# Designing a minibinder for a Streptomyces Imm1 protein

The target is an Imm1 family immunity protein from Streptomyces.

Target sequence: MTTVQVEAFYRAHHLDAPDILTSAEDVDRMLDLLASGEKSETMASLYSKQRENLASGFPDHEFLVGVDRERGVGIVAFSDEVNYFPVGQYRQEGGDVEYCFTGNPREFPAGSEIPIALVRDAVVEFLLTGGKRPECIKWREG

Starting binder sequence: MLVKIVIPKEEVNGIKLTPDKIRRIREHFAELVEKYPEMRPSIREEKEEYIILIYTGGITVAKVNDILLELFDIILSR

Modelled complex:
């Protein structure tokens, strides 16, 4: 079997049994499901199995991934000791942007959205590096 | 992300979620709401267990870890 695994949570039943990603094809399948899903199911939480859990049993990192195919964009956010958001390609206008994890909306800073192709590249890098913050993204601390 | 903690009502290894612990957990949750209102922490009673739910969005993983350790200190206390 592979040496890289990512647990992905983007549907209610994943709390009982997460989706397991082991390849770029798995990443593409997840992104398609996020893009084609209901308005309440546009974001996933990802955790690499290659990293050790913290003392509480919670992972030492969290990688958030959202897509909005209709607008051609998405979001990524990385967290450990610090919250990281991308330096996006869109002007910061109006309020925050919203993506939903199983009916729970999460707002992200305006101007943090990036092209979907870059979201995909970031998720693939996260998987293949064993959970490192993707270097293909230009990050800012939040 | 949603953190779900399931605690049986039946005592296990000397640990039981007493009414005093439940009160302390609710007090802890009230403090969390003041700092992180989006967490919406809750504890509900089911037939054979208590279920704690906490939404972790908007705070760092390190802070989530601290919060969970404080909660476990209450749950696992004598």

All structures and binding outcomes here are computed predictions, and none has been measured.

## The start of helix 2

What happens when the starting binder, the first baseline, takes M1W, T60Q and V61H? Its Met1 rests on target Tyr47 and Phe58, and its Thr60 on target Glu81 and Val82. Its Val61 nestles among target Phe58, Asp60, His61, Glu62, Ser79 and Asp80, making backbone hydrogen bonds to the last two.

Predicted affinity falls sharply, and no reliable binding pose emerges. All three side chains grow, so crowding is plausible, though no single swap can be blamed.

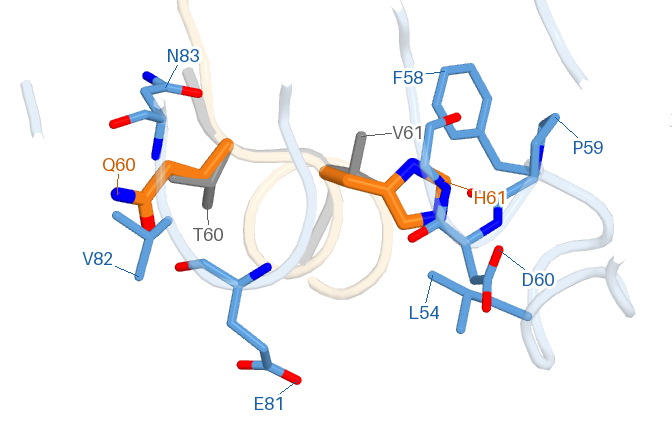
V61H and T60Q are overlaid on the baseline pose near target Asp60, His61 and Val82, with old side chains gray, new ones orange and target residues blue. Dashes in these pictures mark polar contacts in a single prediction; the description keeps to bonds found in a majority of the models.

How does the binder fare with R40E, V61L and L68R? Besides the Val61 pocket, these involve Arg40 on strand 2, which hydrogen-bonds to target Asn104, and Leu68 on helix 2, which lies against target Ser56 and Phe58.

Again predicted affinity falls steeply, leaving the binder's placement uncertain. Leucine may fit the pocket poorly, and arginine brings charge to a hydrophobic contact.

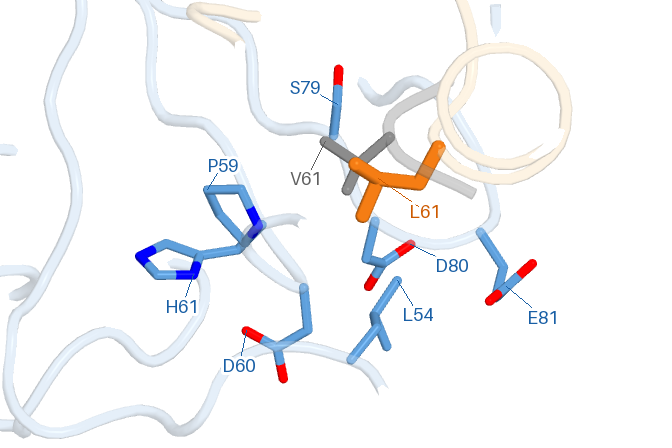
V61L is shown with target Asp60, His61, Ser79 and Asp80.

What about V61T, L68F and L69V, all on helix 2? Binder Val61 and Leu68 both touch target Phe58, while Leu69 covers target Ala55 and Ser56.

This variant loses much of its predicted affinity and has no dependable pose. Threonine is shaped like valine but more polar, which may matter, as may reshaping both leucine contacts.

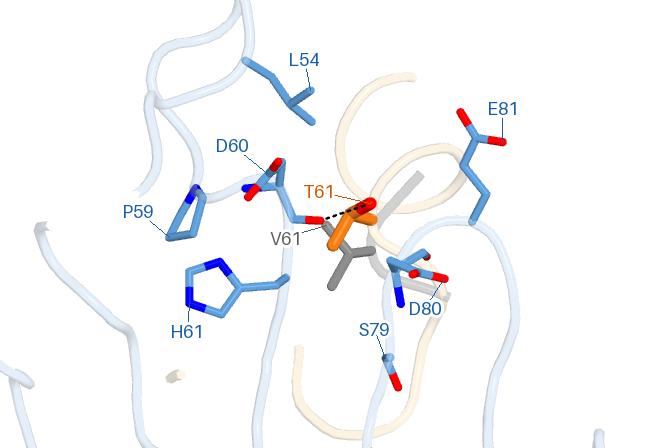
V61T appears among target His61, Ser79 and Asp80.

## The middle of helix 2 and the strands

Where do I59L and N65V lead? Binder Ile59, in a loop, grazes target Ser79 and Asn83. Binder Asn65, on helix 2, leans on target Leu54 and hydrogen-bonds to the backbone and side chain of target Ser56.

They bring a large fall in predicted affinity, with no trustworthy pose. Valine's side chain cannot form those hydrogen bonds, a likely contributor.

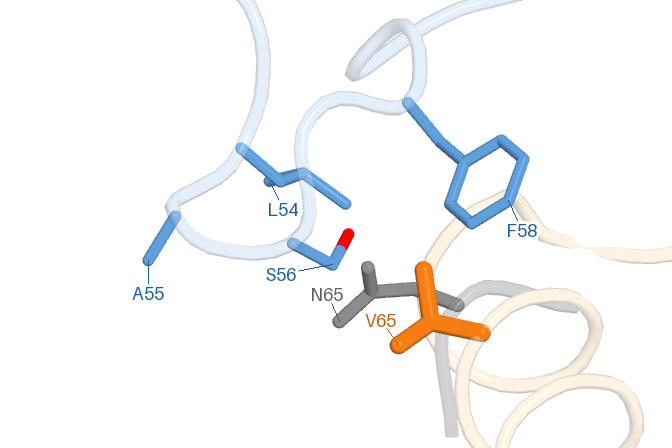
N65V is shown beside target Leu54, Ala55 and Ser56.

What follows from R40H and V64A, given that binder Arg40 bonds to target Asn104 and Val64, on helix 2, touches target Phe58?

Predicted affinity falls. Neither new residue keeps a steady contact, and binder Val61 and Leu68 lose target Phe58 and Ser56, respectively. Binder Gly57 gains a backbone hydrogen bond to target Arg106 and binder Phe72 reaches target Ser56 and Phe58, but these apparently do not compensate.

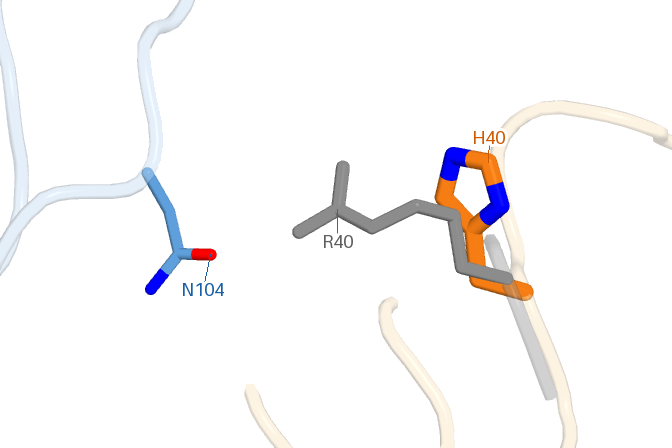
R40H is drawn with target Asn104.

How do two phenylalanines, L2F and N65F, perform? Binder Leu2, on strand 1, meets target Leu15, while Asn65 holds the target loop at Ser56.

The fall in predicted affinity is large, and the complex cannot be modelled with confidence. Phenylalanine removes the side-chain hydrogen bonding at position 65, and either ring might be too bulky.

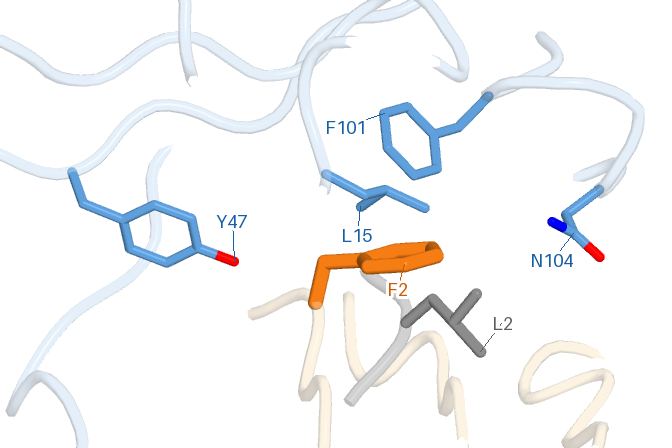
L2F appears near target Leu15, Tyr47 and Phe101.

What if the binder carries Y55R, G58A and V61F? Its Tyr55, on strand 3, lies against target Asn104, its loop residue Gly58 brushes target Asn83 and Arg106, and its Val61 occupies the pocket by target Ser79.

Predicted affinity drops far below the baseline, without a clear pose. A ring may overfill the pocket, although losing tyrosine's packing or glycine's flexibility could also contribute.

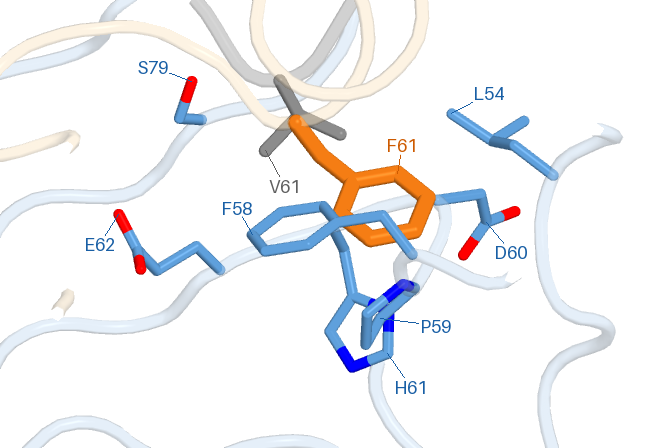
V61F is overlaid on the baseline pose among target Phe58, His61 and Ser79.

And V61F alongside V3E and R40L? The same pocket is involved, now with the contact of binder Val3, on strand 1, to target Phe58 and the bond from binder Arg40 to target Asn104.

Here too predicted affinity falls heavily, and the binding mode is unresolved. The shared Phe61 is a suspect, but glutamate is also a poor partner for an aromatic face.

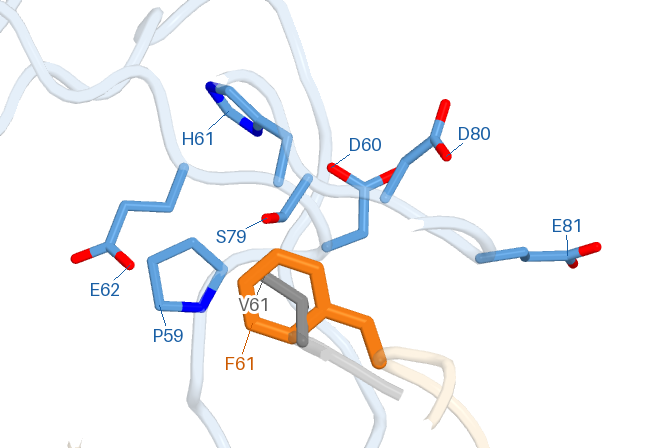
V61F is shown with target Asp60, Glu62 and Asp80.

What do I59G, T60H and N65D do? Binder Ile59 skims target Ser79 and Asn83, Thr60 rests on target Glu81 and Val82, and Asn65 bonds to target Ser56.

They lower predicted affinity greatly, and no convincing pose remains. Changing neighboring residues may unsettle the loop leading into helix 2, but the three effects cannot be separated.

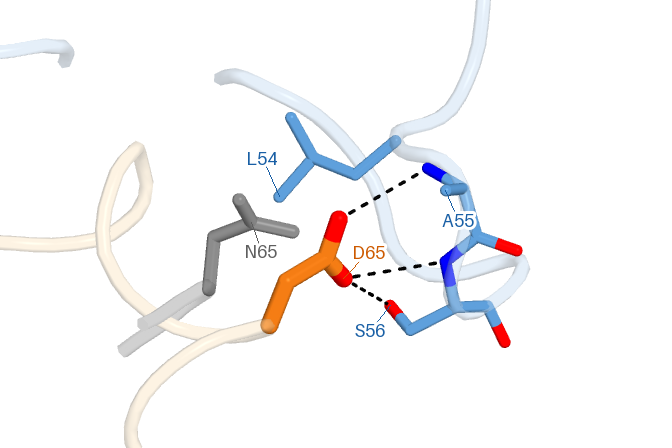
N65D appears beside target Leu54, Ala55 and Ser56.

## Strand 1 and the helix surfaces

What comes of V3A and H28Y? Binder Val3 touches target Phe58, whereas His28, on helix 1, has no lasting target contact.

Predicted affinity rises, and both swaps enter the baseline. Neither Ala3 nor Tyr28 steadily touches the target, but binder Gly58 gains a backbone hydrogen bond to target Asn83, and binder Phe72 meets target Ser56. The benefit may be indirect, and neither swap can be credited alone.

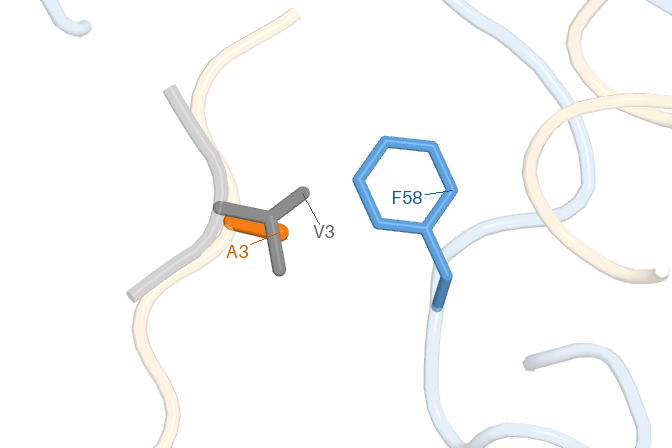
V3A is drawn with target Phe58.

How does this baseline respond to A62K and E70G on helix 2? Binder Ala62 shares a backbone-to-backbone hydrogen bond with target Asp80 and touches target Glu81, while Glu70 has no steady target partner.

Its predicted affinity falls. Lys62 keeps both contacts and Gly70 makes none, but the bond from binder Gly58 to target Asn83 disappears, which may account for some of the loss.

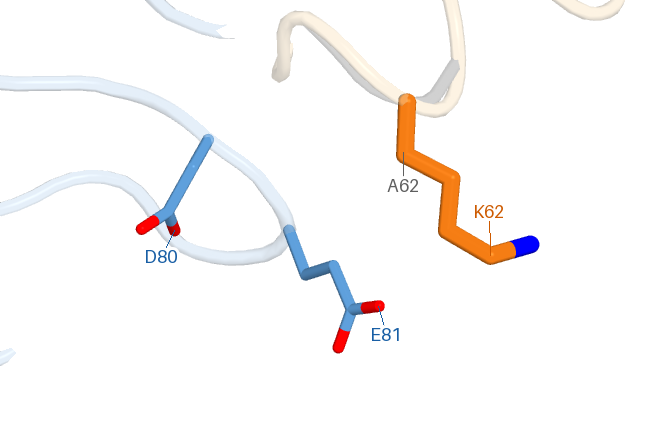
A62K is shown beside target Asp80 and Glu81.

What if A62K comes with A3V and L76K instead? Binder Ala62 adjoins target Asp80 and Glu81, and neither Ala3 nor Leu76, late in helix 2, steadily contacts the target.

This variant also falls in predicted affinity. Val3 regains target Phe58, Lys62 preserves alanine's contacts, and Lys76 finds no partner, so the contacts do not explain the result.

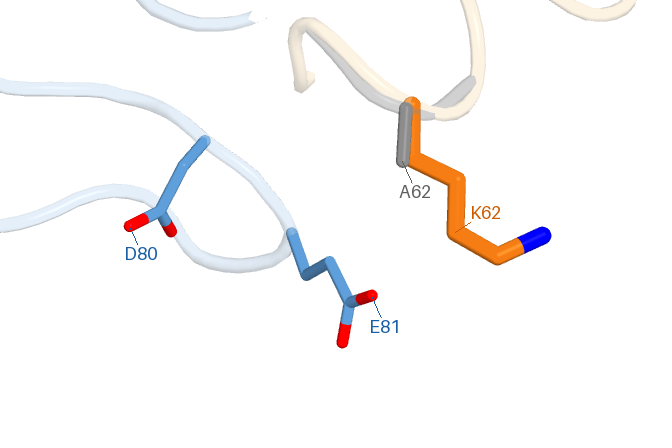
A62K appears with target Asp80 and Glu81.

Where do R26E, A62N and N65D leave the binder? Its Arg26, on helix 1, lacks a steady contact, while Ala62 bonds to target Asp80 and Asn65 to target Ser56.

Predicted affinity holds about level, so the baseline stays. Asp65 keeps asparagine's contacts and adds a hydrogen bond to the backbone of target Ala55, suggesting that a small acceptor suits this loop. Perhaps offsetting that, Asn62 retains target Glu81 but loses the Asp80 bond, and binder Val61 loses target Glu62. Binder Glu26 remains uninvolved.

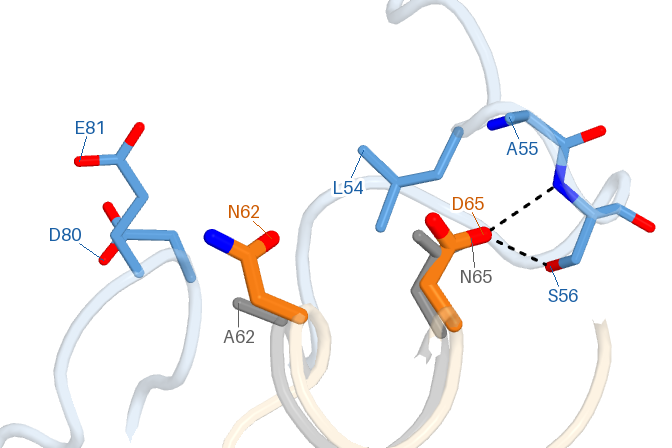
N65D and A62N are shown with target Ala55, Ser56, Asp80 and Glu81.

## Strand 3 and the loop into helix 2

What is the effect of I59E, V61K and L68M? Binder Ile59 lightly touches target Ser79 and Asn83, Val61 fills its pocket, and Leu68 covers target Ser56 and Phe58.

Predicted affinity plunges, and the binder cannot be placed reliably. Although the pocket has acidic residues, burying a long, charged lysine there may be costly, and the other swaps may add to that cost.

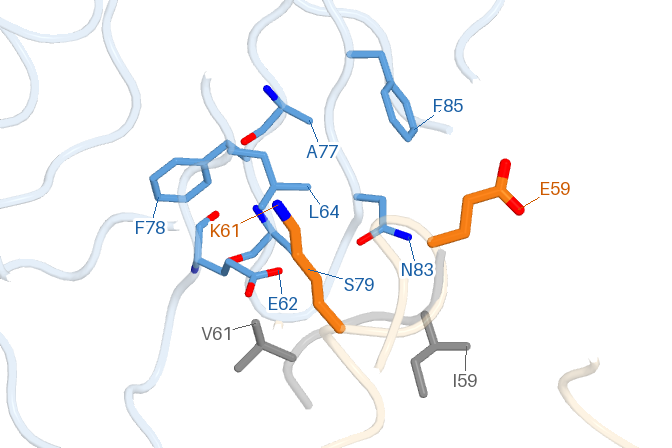
V61K and I59E are overlaid on the baseline pose near target Glu62, Ser79 and Asn83.

How about G57Q and A62E, where binder Gly57, in the loop, just reaches target Arg106 and Ala62 sits against target Asp80 and Glu81?

Predicted affinity is essentially unchanged, and the swaps are not kept. Gln57 lies against target Met43, Leu64 and Phe101 and hydrogen-bonds to target Ser45, while the new glutamate retains alanine's contacts. Binder Met1 leaves target Glu62, rests on target Tyr47 and makes backbone hydrogen bonds to it and Ser45. Added contacts evidently need not strengthen predicted binding.

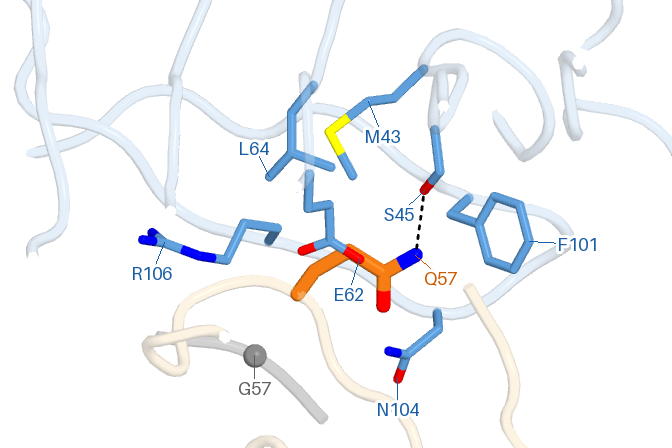
G57Q appears among target Met43, Ser45, Leu64 and Phe101.

What results from R40A and Y55E? In this baseline, binder Arg40 only grazes target Asn104 and Pro105, while Tyr55 presses against that asparagine.

A steep fall in predicted affinity follows. Ala40 has no steady contact, and Glu55 scarcely reaches target Asn104. Binder Leu2 also loses target Leu15, and Gly58 its bond to target Asn83, so the tyrosine ring may help seat this whole edge.

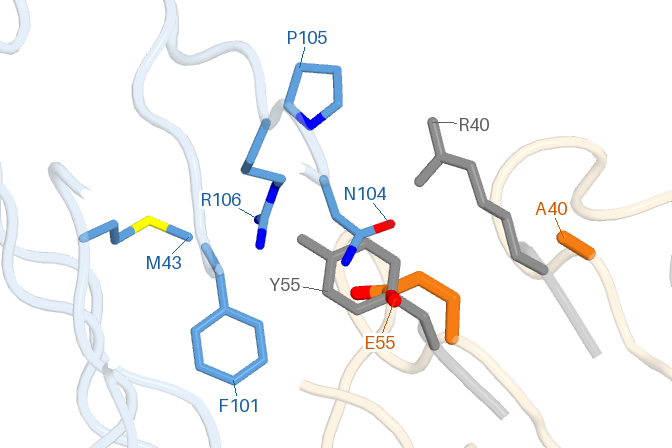
Y55E and R40A are drawn with target Asn104, Pro105 and Arg106.

And Y55Q with A62K, replacing the binder's ring on target Asn104 and its alanine beside target Asp80 and Glu81?

Predicted affinity declines. Gln55 both touches and hydrogen-bonds to target Asn104, and Lys62 keeps the existing contacts. A flexible amide may be a poor substitute for a broad ring, though the lysine could share responsibility.

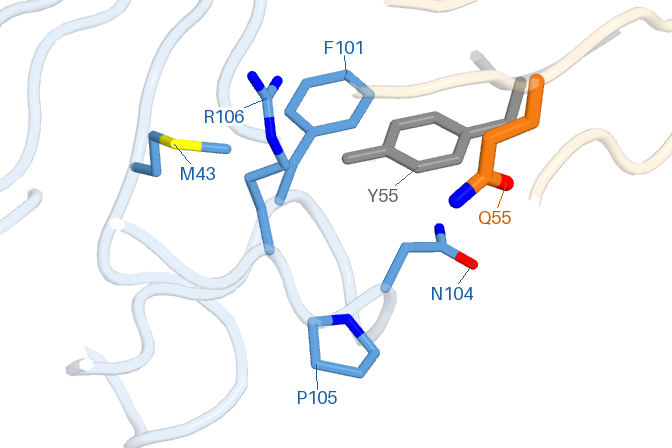
Y55Q is shown near target Phe101 and Asn104.

## The amino terminus and its interface neighbors

What happens with M1N, G57D and T60K? Binder Met1 now touches target Phe58 and Glu62, Gly57 brushes target Arg106, and Thr60 rests on target Glu81 and Val82.

Predicted affinity falls a long way, with no credible pose. The new charges look complementary to target Arg106 and Glu81, but lost methionine and threonine packing may outweigh any attraction.

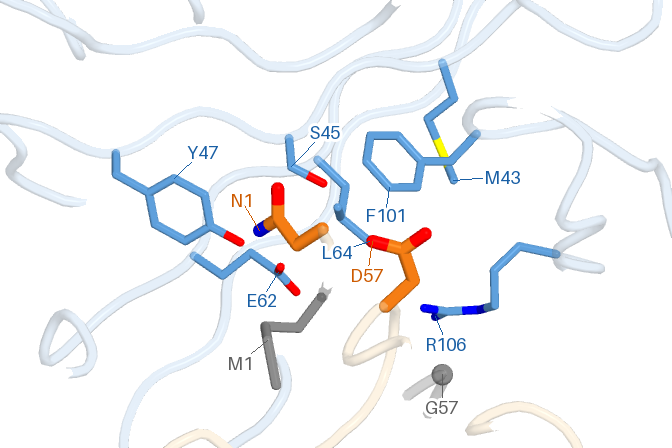
M1N and G57D are overlaid on the baseline pose near target Tyr47, Glu62 and Arg106.

How do A3V, A62K and E70G work together? Binder Ala3 and Glu70 have no steady target contacts, and Ala62 meets target Asp80 and Glu81.

Predicted affinity rises sharply, making this the new baseline. Val3 regains target Phe58, Lys62 keeps alanine's contacts, and Gly70 makes none. Binder Phe72 also reaches target Phe58 as Val61 leaves it, and Met1 shifts its packing from target Glu62 to Tyr47.

Only Val3 separates this variant from the earlier A62K and E70G pair, so valine matters in this setting, probably through packing around target Phe58. Yet it was not enough alongside A62K and L76K, so the combination counts.

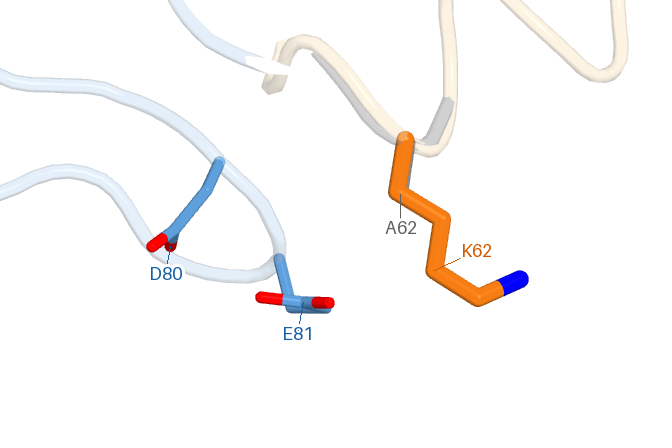
A62K is drawn beside target Asp80 and Glu81.

## The whole interface

That last variant is the best overall, with predicted affinity far above the start. It carries H28Y, A62K and E70G, with the original Val3 restored.

Final binder sequence: MLVKIVIPKEEVNGIKLTPDKIRRIREYFAELVEKYPEMRPSIREEKEEYIILIYTGGITVKKVNDILLGLFDIILSR

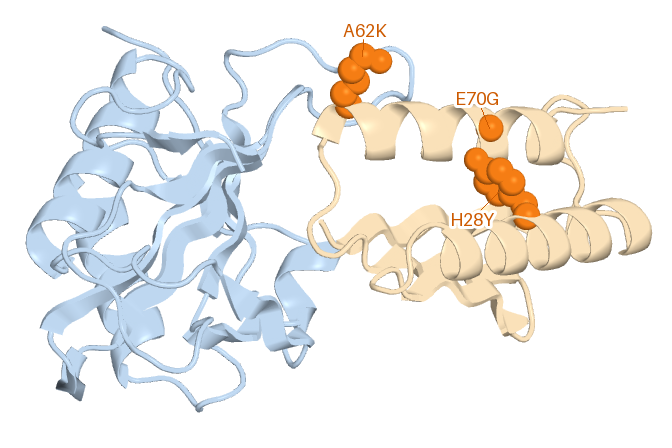
The final complex shows the target in pale blue and the binder in pale orange, with H28Y, A62K and E70G as orange spheres.

What does this target want from a binder? The predictions favor a compact, nonpolar Val61 in the pocket by target Ser79, with binder positions 61 and 62 making backbone hydrogen bonds to target Asp80. Position 62 can keep that bond as alanine, lysine or glutamate. At position 65, a small hydrogen-bonding side chain, asparagine or possibly aspartate, suits target Ser56.

Around this center, they favor hydrophobic binder residues: Val3, Leu68, Leu69 and Phe72 along the target loop from Ala55 to Phe58, Met1 on target Tyr47, and Leu2 on target Leu15 and Phe101. Binder Tyr55 covers target Asn104, Thr60 meets target Glu81 and Val82, and the backbones of Gly57 and Gly58 bond to target Arg106 and Asn83. Binder Lys4 adds a salt bridge to target Asp16.

The predictions argue against larger or polar residues at binder position 61, nonpolar ones at 65, and replacing Tyr55, Ile59, Thr60 or Leu68. Because those swaps always came with others, each warning remains an inference.